Mutations in a nanobody modelled against a Sutterellaceae DUF2007 domain-containing protein

The starting design is a nanobody (VHH) with the sequence QVQLVESGGGLVQPGGSLRLSCAASGFTFRLYNMAWFRQAPGKEREGVSWLSVIFGKITYVDSVKDRFTISRHNANNTVYLQMNMLKPEDTAIYYCAAQFFPFDSFEPGEIDYWGQGTQVTVSS

Its target, a DUF2007 domain-containing protein from Sutterellaceae, is modelled as MFSKKDTTRKLGTWPDPVTADIAAGTLKASGIDCEVRNTLLWSAAGELPPDICAPEIWLTDARDMARARAILKEIAENAEAPAWVCPNCGETIEAQFGQCWKCASVKPAKP

Here is the predicted structure of the unmutated complex.
């Protein structure tokens, strides 16, 4: 374990690794050092336990917290995305998410 | 413009119930964690319940566990707090709060949007 406890800080949790990687890449492009940590590595599972497998982004320097939060919030608030409706629980999910964040159901394949 | 508008507060006897509502507008509601905070006279504002976007995870402070229930209705942009078995210690101004979904801190200084609050008073 090589992290310094007082300098690294968890920024937050994302619904899937693709969304986490995009957000981390955005932060790195803005000069913010960070990494994606997955709480579970899976290779073949079609369904994941909902809240214990979510990837996390961790900042190398906790002083970047406020700037990192502002960058990600502004981008998300300005994005346009057609949504889909979860077939299991009926929640409306943004198109960029492949999985329902309420019940973990996977976005239906479509013709 | 962002608005969080709380309603449903009032005066109740010990053991009574209230349901608080928070109507949200001006932001993409489904992308935000929703929370209830409260502030008793002379005390700091404290978290009561937190409903996370990711997997619908719900958290309660220990003092309200099994008595309060948070829920959200994305179709109506509304979050609720059902408060049962109210005690005089629950007397406070209750605030609705919203925080962008990936951030999972309950610190008041990290909340994106606040409501104006609704008074709940529990006394005989």
């Amino acid at each position: 374990m090589f992290s310094k406890k007082d300098t690294t800080r968890k920024l937050g949790t994302w619904p899937d690794p693709v969304t986490a990687d995009i957000a981390a890449g955005t932060l790195k492009a803005s000069g913010i050092d960070c990494e994606v940590r997955n709480t579970l590595l899976w290779s073949a599972a079609g369904e994941l336990p909902p809240d214990i497998c979510a990837p996390e982004i961790w900042l190398t320097d906790a002083r970047d917290m406020a700037r990192a939060r502002a960058i990600l919030k502004e981008i998300a608030e300005n994005a346009e995305a057609p949504a889909w409706v979860c077939p299991n629980c009926g929640e409306t999910i943004e198109a960029q998410f492949g999985q329902c964040w309420k019940c973990a159901s996977v976005k239906p394949a479509k013709p | 413009q962002v608005q969080l508008v709380e309603s449903g507060g009032g005066l109740v006897q010990p053991g009574g119930s209230l349901r608080l509502s928070c109507a949200a507008s001006g932001f993409t509601f489904r992308l935000y964690n929703m929370a209830w905070f409260r502030q008793a006279p002379g005390k700091e504002r404290e978290g009561v319940s937190w409903l996370s976007v990711i997997f619908g995870k719900i958290t309660y402070v220990d003092s309200v566990k099994d008595r309060f229930t948070i829920s959200r209705h994305n179709a109506n942009n509304t979050v609720y707090l059902q408060m049962n078995m109210l005690k005089p210690e629950d007397t406070a101004i209750y605030y609705c709060a919203a925080q962008f979904f990936p951030f999972d801190s309950f610190e008041p200084g990290e909340i994106d949007y606040w409501g104006q609050g609704t008074q709940v008073t529990v006394s005989s």

Every structure and binding outcome described here is computed, and none is measured. Numbering runs sequentially along each chain, without antibody conventions.

The nanobody engages the target with all three CDRs. CDR3 lies between the target's K10–T13 strand and the helix bearing R69, L72 and K73, and reaches the loop residues W14, P15 and F97. CDR2 meets target W14, P50 and W101, while CDR1 sits by target E77 and E94. Each variant is built on and compared with the template, the best design up to that point. Mutations always refer to the nanobody.

P102R replaces a CDR3 proline that rests against target W14 and shares a backbone hydrogen bond with T13. The modelled interaction becomes much weaker. No reliable binding arrangement emerges, perhaps because the rigid proline holds the loop in register with the target strand.

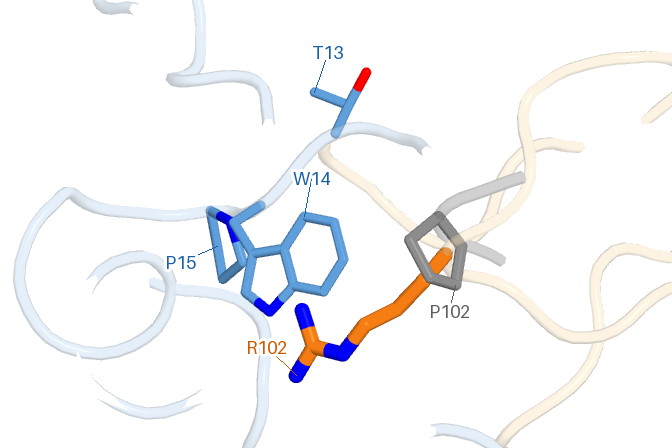
P102R beside target T13, W14 and P15, with the old side chain gray, the new one orange and target residues blue. Only one of the repeated predictions is pictured each time, with dashes for its possible hydrogen bonds; the description keeps to bonds found in a majority of the models.

K57R/F101D changes a CDR2 lysine that grazes target D51 and a CDR3 phenylalanine nestled against W14, P15 and F97. Here the predicted interaction is far weaker, and the nanobody cannot be placed with confidence. A carboxylate in that nonpolar patch is the likelier cause, although the mutations are not separated.

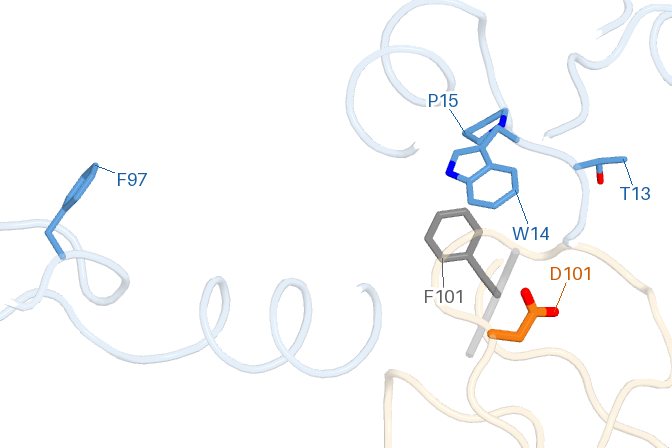
F101D with target T13, W14, P15 and F97.

Q99N shortens a CDR3 side chain in marginal contact with target R69. The modelled interaction gets stronger, and this variant becomes the template. N99 is just as marginal, but R69 switches its salt bridge from nanobody E110 to D112, and nanobody F55 no longer lies against target W101. These shifts do not clearly explain the gain.

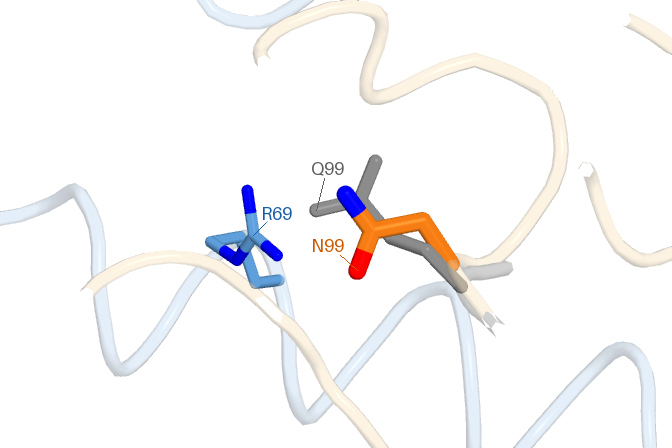
Q99N near target R69.

L31D puts an acid in place of a CDR1 leucine that now touches target A76, E94 and F97. The result is a much weaker modelled interaction, with no dependable docking. Lost nonpolar contact and repulsion from E94 may both matter in this template.

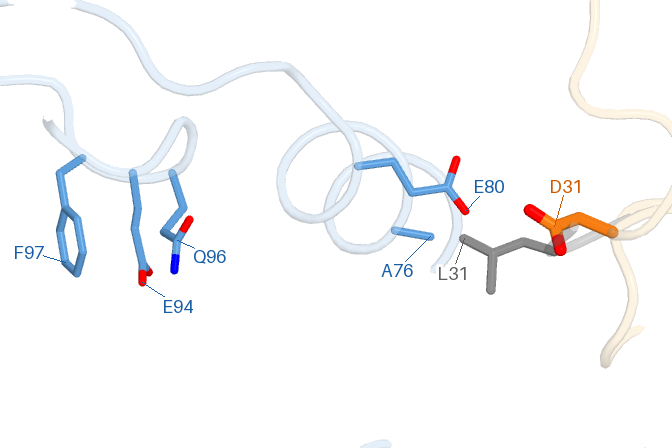
L31D among target A76, E80, E94, Q96 and F97.

G56D/F101W alters a CDR2 glycine at the edge of target W101 and the phenylalanine lying against target W14 and F97. Together they strengthen the modelled interaction, and both are carried forward. The tryptophan also covers target P15, while D56 only brushes target W101 and K102. Nanobody I54 and F103 gain contact with T13 and L72, respectively; L31 leaves A76, and framework N74 loses its hydrogen bond to E91. The larger ring plausibly fills the patch better, but either mutation could be responsible.

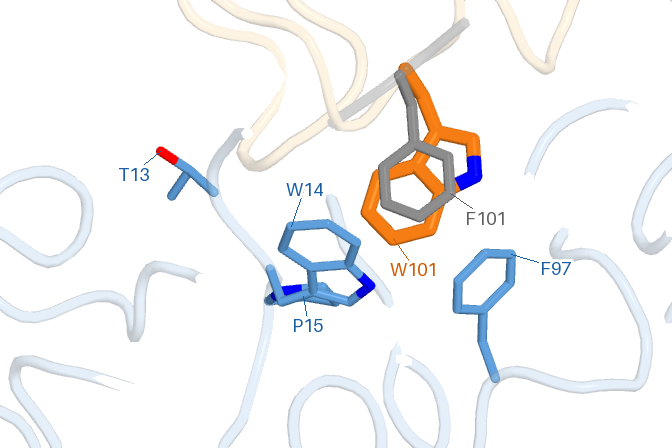
F101W against target T13, W14, P15 and F97.

D104S removes a CDR3 carboxylate that forms a salt bridge with target K10 and a hydrogen bond with T13. The modelled interaction weakens. Serine merely skims the K10–T13 strand, and nanobody I54 loses T13, suggesting that the acid helps fasten the nanobody to this strand.

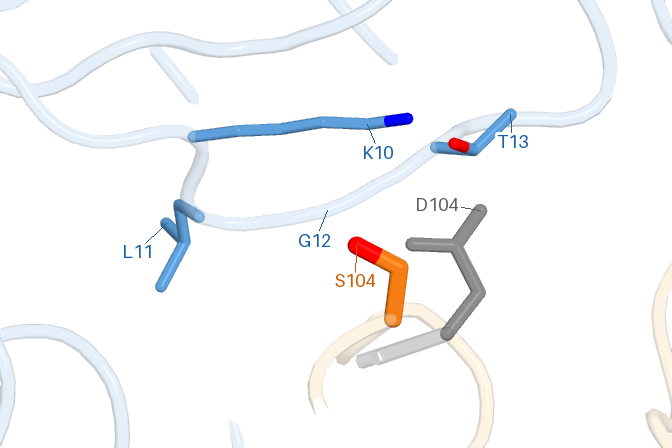
D104S along target K10, L11, G12 and T13.

W101Y exchanges the nanobody tryptophan covering target W14, P15 and F97 for a smaller aromatic residue. Predicted strength is essentially unchanged, so the template stays. Tyrosine keeps W14 and F97 and hydrogen-bonds to W14. Nanobody T28 gains hydrogen bonding to E77, while the I54 contact with T13 and the F103 contact with L72 lapse. Gains and losses appear to balance.

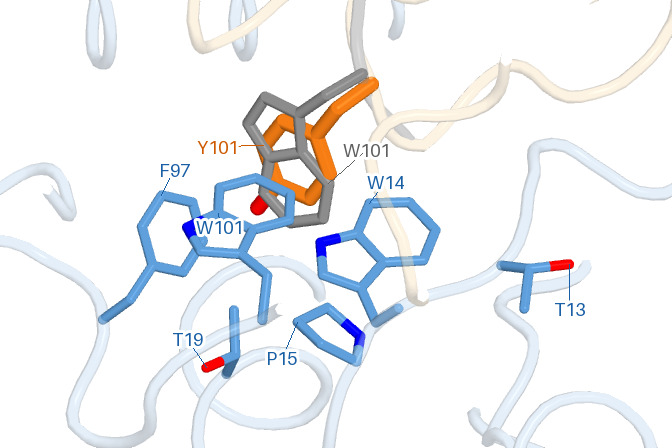
W101Y with target W14, P15, F97 and W101.

R30K/F55E/D56E/D112N spans all three CDRs. In the template, R30 pairs with target E94; F55 lies against P50, D51 and A54 and shares a backbone hydrogen bond with target W101; D56 is near K102; and D112 pairs with R69 and K73. The modelled interaction gets far weaker. K30 turns to target E80, both new glutamates lose steady contact, and N112 has no charge to offer the basic helix. Nanobody E110 regains R69, but I54 loses P15 and K57 its salt bridge with D51. Disengagement of CDR2 and the loss of D112 probably both contribute.

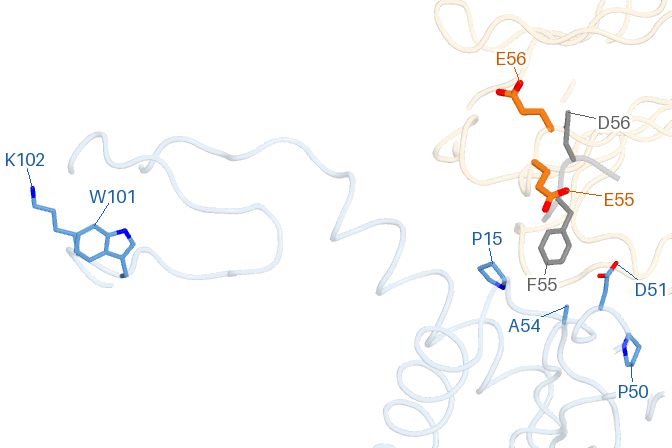
F55E and D56E near target P50, D51, A54, W101 and K102.

L31F/F55I/P102I/D104N changes the leucine beside target E94, the phenylalanine by P50, D51 and A54, the proline at T13 and W14, and the aspartate paired with K10. Again the modelled interaction is much weaker, and no trustworthy complex is obtained. This fits the earlier losses at positions 102 and 104, without singling out either.

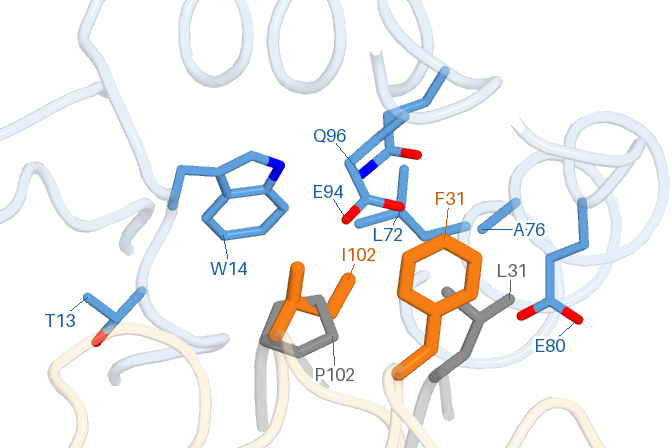
P102I and L31F with target T13, W14, A76 and E94.

S52R enlarges a CDR2 residue with no persistent contact to the target. The modelled interaction holds about level, and the template is kept. The arginine also stays clear of the target, which probably explains the tolerance, although nanobody I54 loses T13.

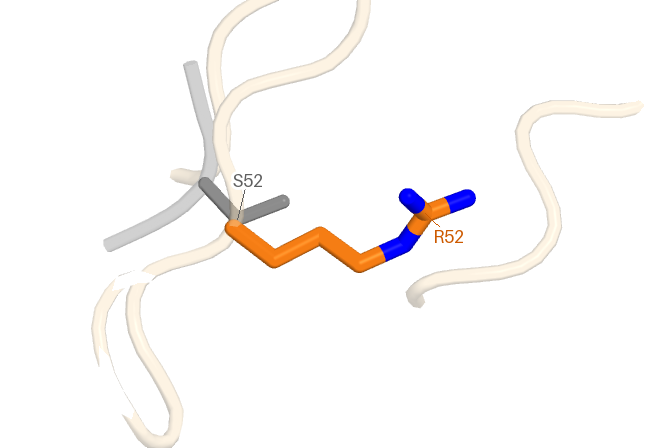
S52R, with no target residue close enough to be drawn.

L31D returns in the present template, where the leucine lies against only target E94. This time the predicted interaction is about as strong as before, and the template stands. D31 makes no lasting contact. With the leucine less engaged since G56D/F101W, there is presumably less to lose, so the cost of a mutation can depend on its background.

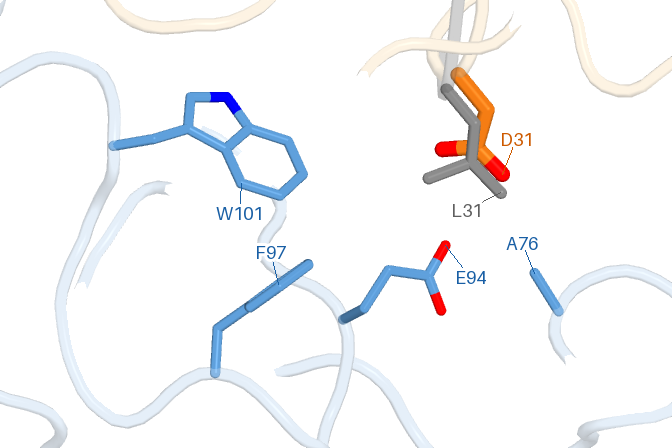
L31D near target A76, E94, F97 and W101.

L31D/Y32M/I54L/F100Y combines that change with three others. Y32 grazes target K73 and E77, I54 lies along T13, W14 and P15, and F100 rests on L72, K73 and A76. A weaker modelled interaction results. D31 and M32 stand off the target, L54 keeps the isoleucine's partners, and Y100 loses L72. Since L31D alone is neutral here, suspicion falls on the others, possibly on a poorer fit of tyrosine against the helix.

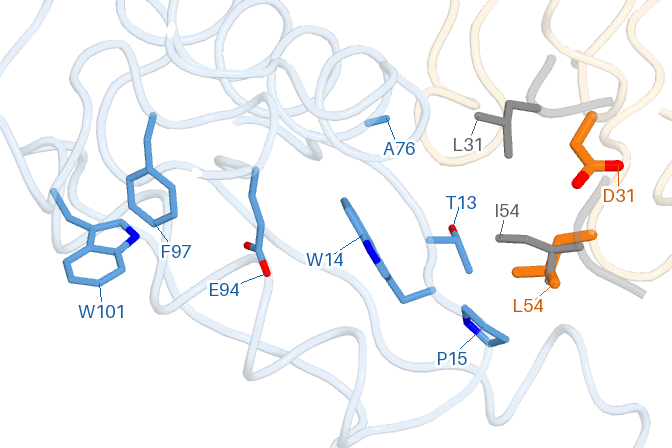
I54L and L31D with target T13, W14, P15, E94 and W101.

L31D/Y32H/S52R/F55R changes the same two CDR1 positions, the uninvolved S52, and the phenylalanine against target P50, D51 and A54. The modelled interaction grows stronger, and all four mutations enter the template. R55 keeps the backbone hydrogen bond with target W101, adds side-chain hydrogen bonds to the backbone of target P15 and W101, and touches A104. Nanobody D31, I54 and W101 now meet target W101, although D31 is near the like-charged E94. Nanobody E110 gains M65, K57 loses its salt bridge with D51, and H32 and R52 make no regular contact. Arginine's reach to backbone carbonyls is a plausible source of the gain, but F55R is not tested alone.

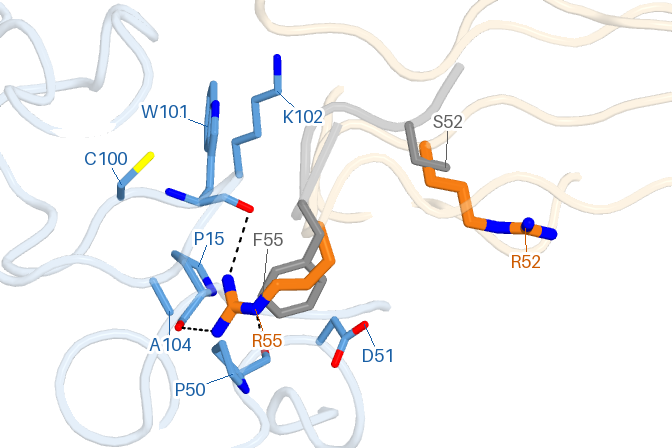
F55R and S52R with target P15, C100, W101, K102 and A104.

D31T/D56S/F100Y/F103Q replaces D31 beside target W101, D56 now paired with K102, F100 against K73 and A76, and F103 among L11, R69, L72 and K73. The modelled interaction is far weaker, leaving the nanobody's position uncertain. Losing a salt bridge and making a nonpolar anchor polar could each contribute.

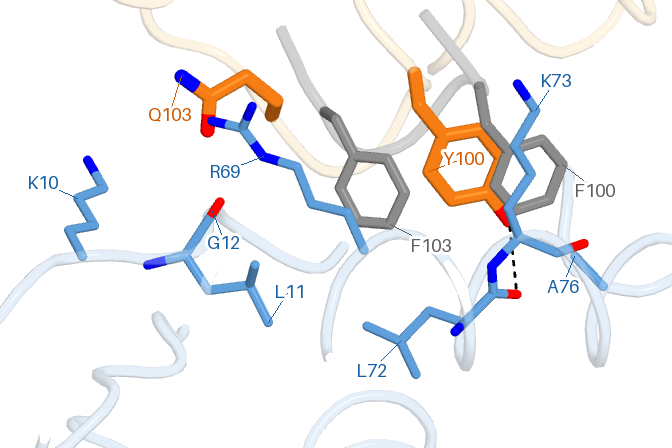
F103Q and F100Y with target L11, R69, L72, K73 and A76.

F103M changes only the ring lodged between target L11 and helix residues R69, L72 and K73. It greatly weakens the modelled interaction. Methionine retains R69 and K73 but loses both leucines, while nanobody R55 and N99 lose hydrogen bonds to the target W101 backbone and to R69, respectively. The site seems to need the ring's shape as well as its hydrophobicity.

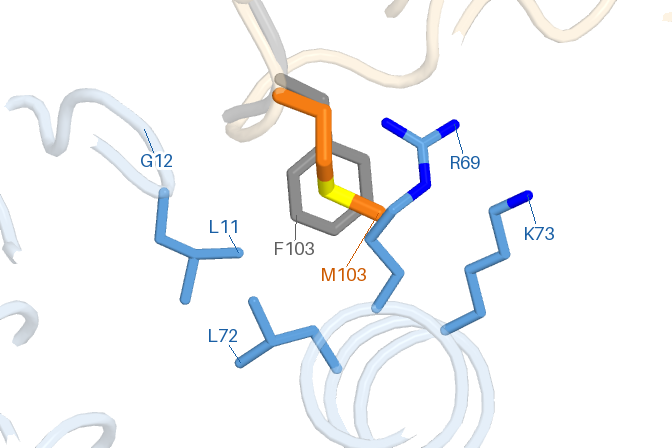
F103M with target L11, G12, R69, L72 and K73.

R55P removes the arginine that hydrogen-bonds to the backbone of target P15 and W101 and touches A104. The modelled interaction gets weaker. Proline only grazes target D51, and CDR1 shifts: R30 leaves T92, and D31 moves from target W101 and E94 toward E80. Nanobody D112 gains packing against K73. Proline can donate hydrogen bonds from neither side chain nor backbone, which likely explains the loss.

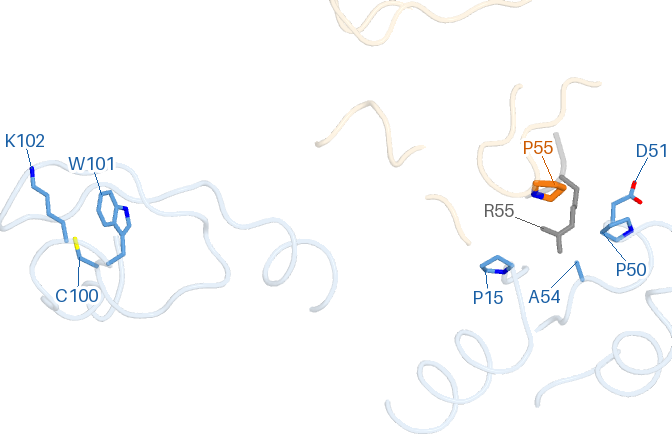
R55P near target P15, P50, D51 and W101.

The best design overall carries L31D/Y32H/S52R/F55R/G56D/Q99N/F101W. Its interface is confidently predicted, and its modelled interaction is far stronger than that of the starting design.

Its sequence is QVQLVESGGGLVQPGGSLRLSCAASGFTFRDHNMAWFRQAPGKEREGVSWLRVIRDKITYVDSVKDRFTISRHNANNTVYLQMNMLKPEDTAIYYCAANFWPFDSFEPGEIDYWGQGTQVTVSS

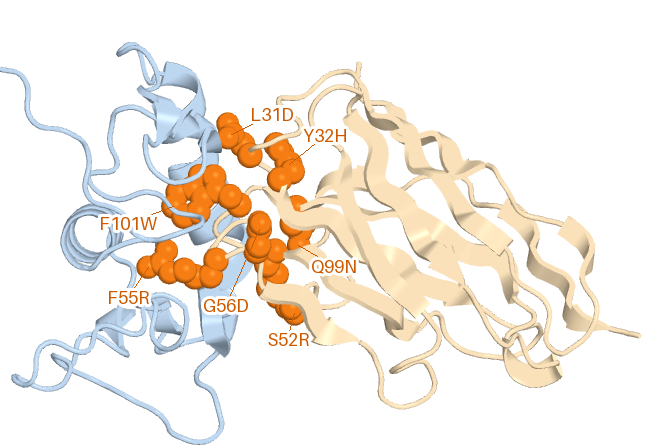
The final complex, with the target pale blue, the nanobody pale orange and side chains that differ from the start as orange spheres.

The predictions favor an interface built on CDR3, with phenylalanine at 103 between target L11 and L72, proline at 102 against T13 and W14, and aspartate at 104 for K10 and T13. They also favor tryptophan or tyrosine at 101 over target W14 and F97, and asparagine over glutamine at 99. The best design keeps F100 on the helix and the acids E110 and D112 facing target R9, R69 and K73, though these are not tested singly. In CDR2, the favored combination is I54 against target W14 and W101, arginine at 55 bonding to the target backbone, and aspartate at 56 for K102. Position 52 tolerates arginine, whereas the tolerance of 31 depends on the background. The models argue against replacing P102, removing the F103 ring or the D104 charge, and placing proline at 55, and less directly against acids at 55 or 101.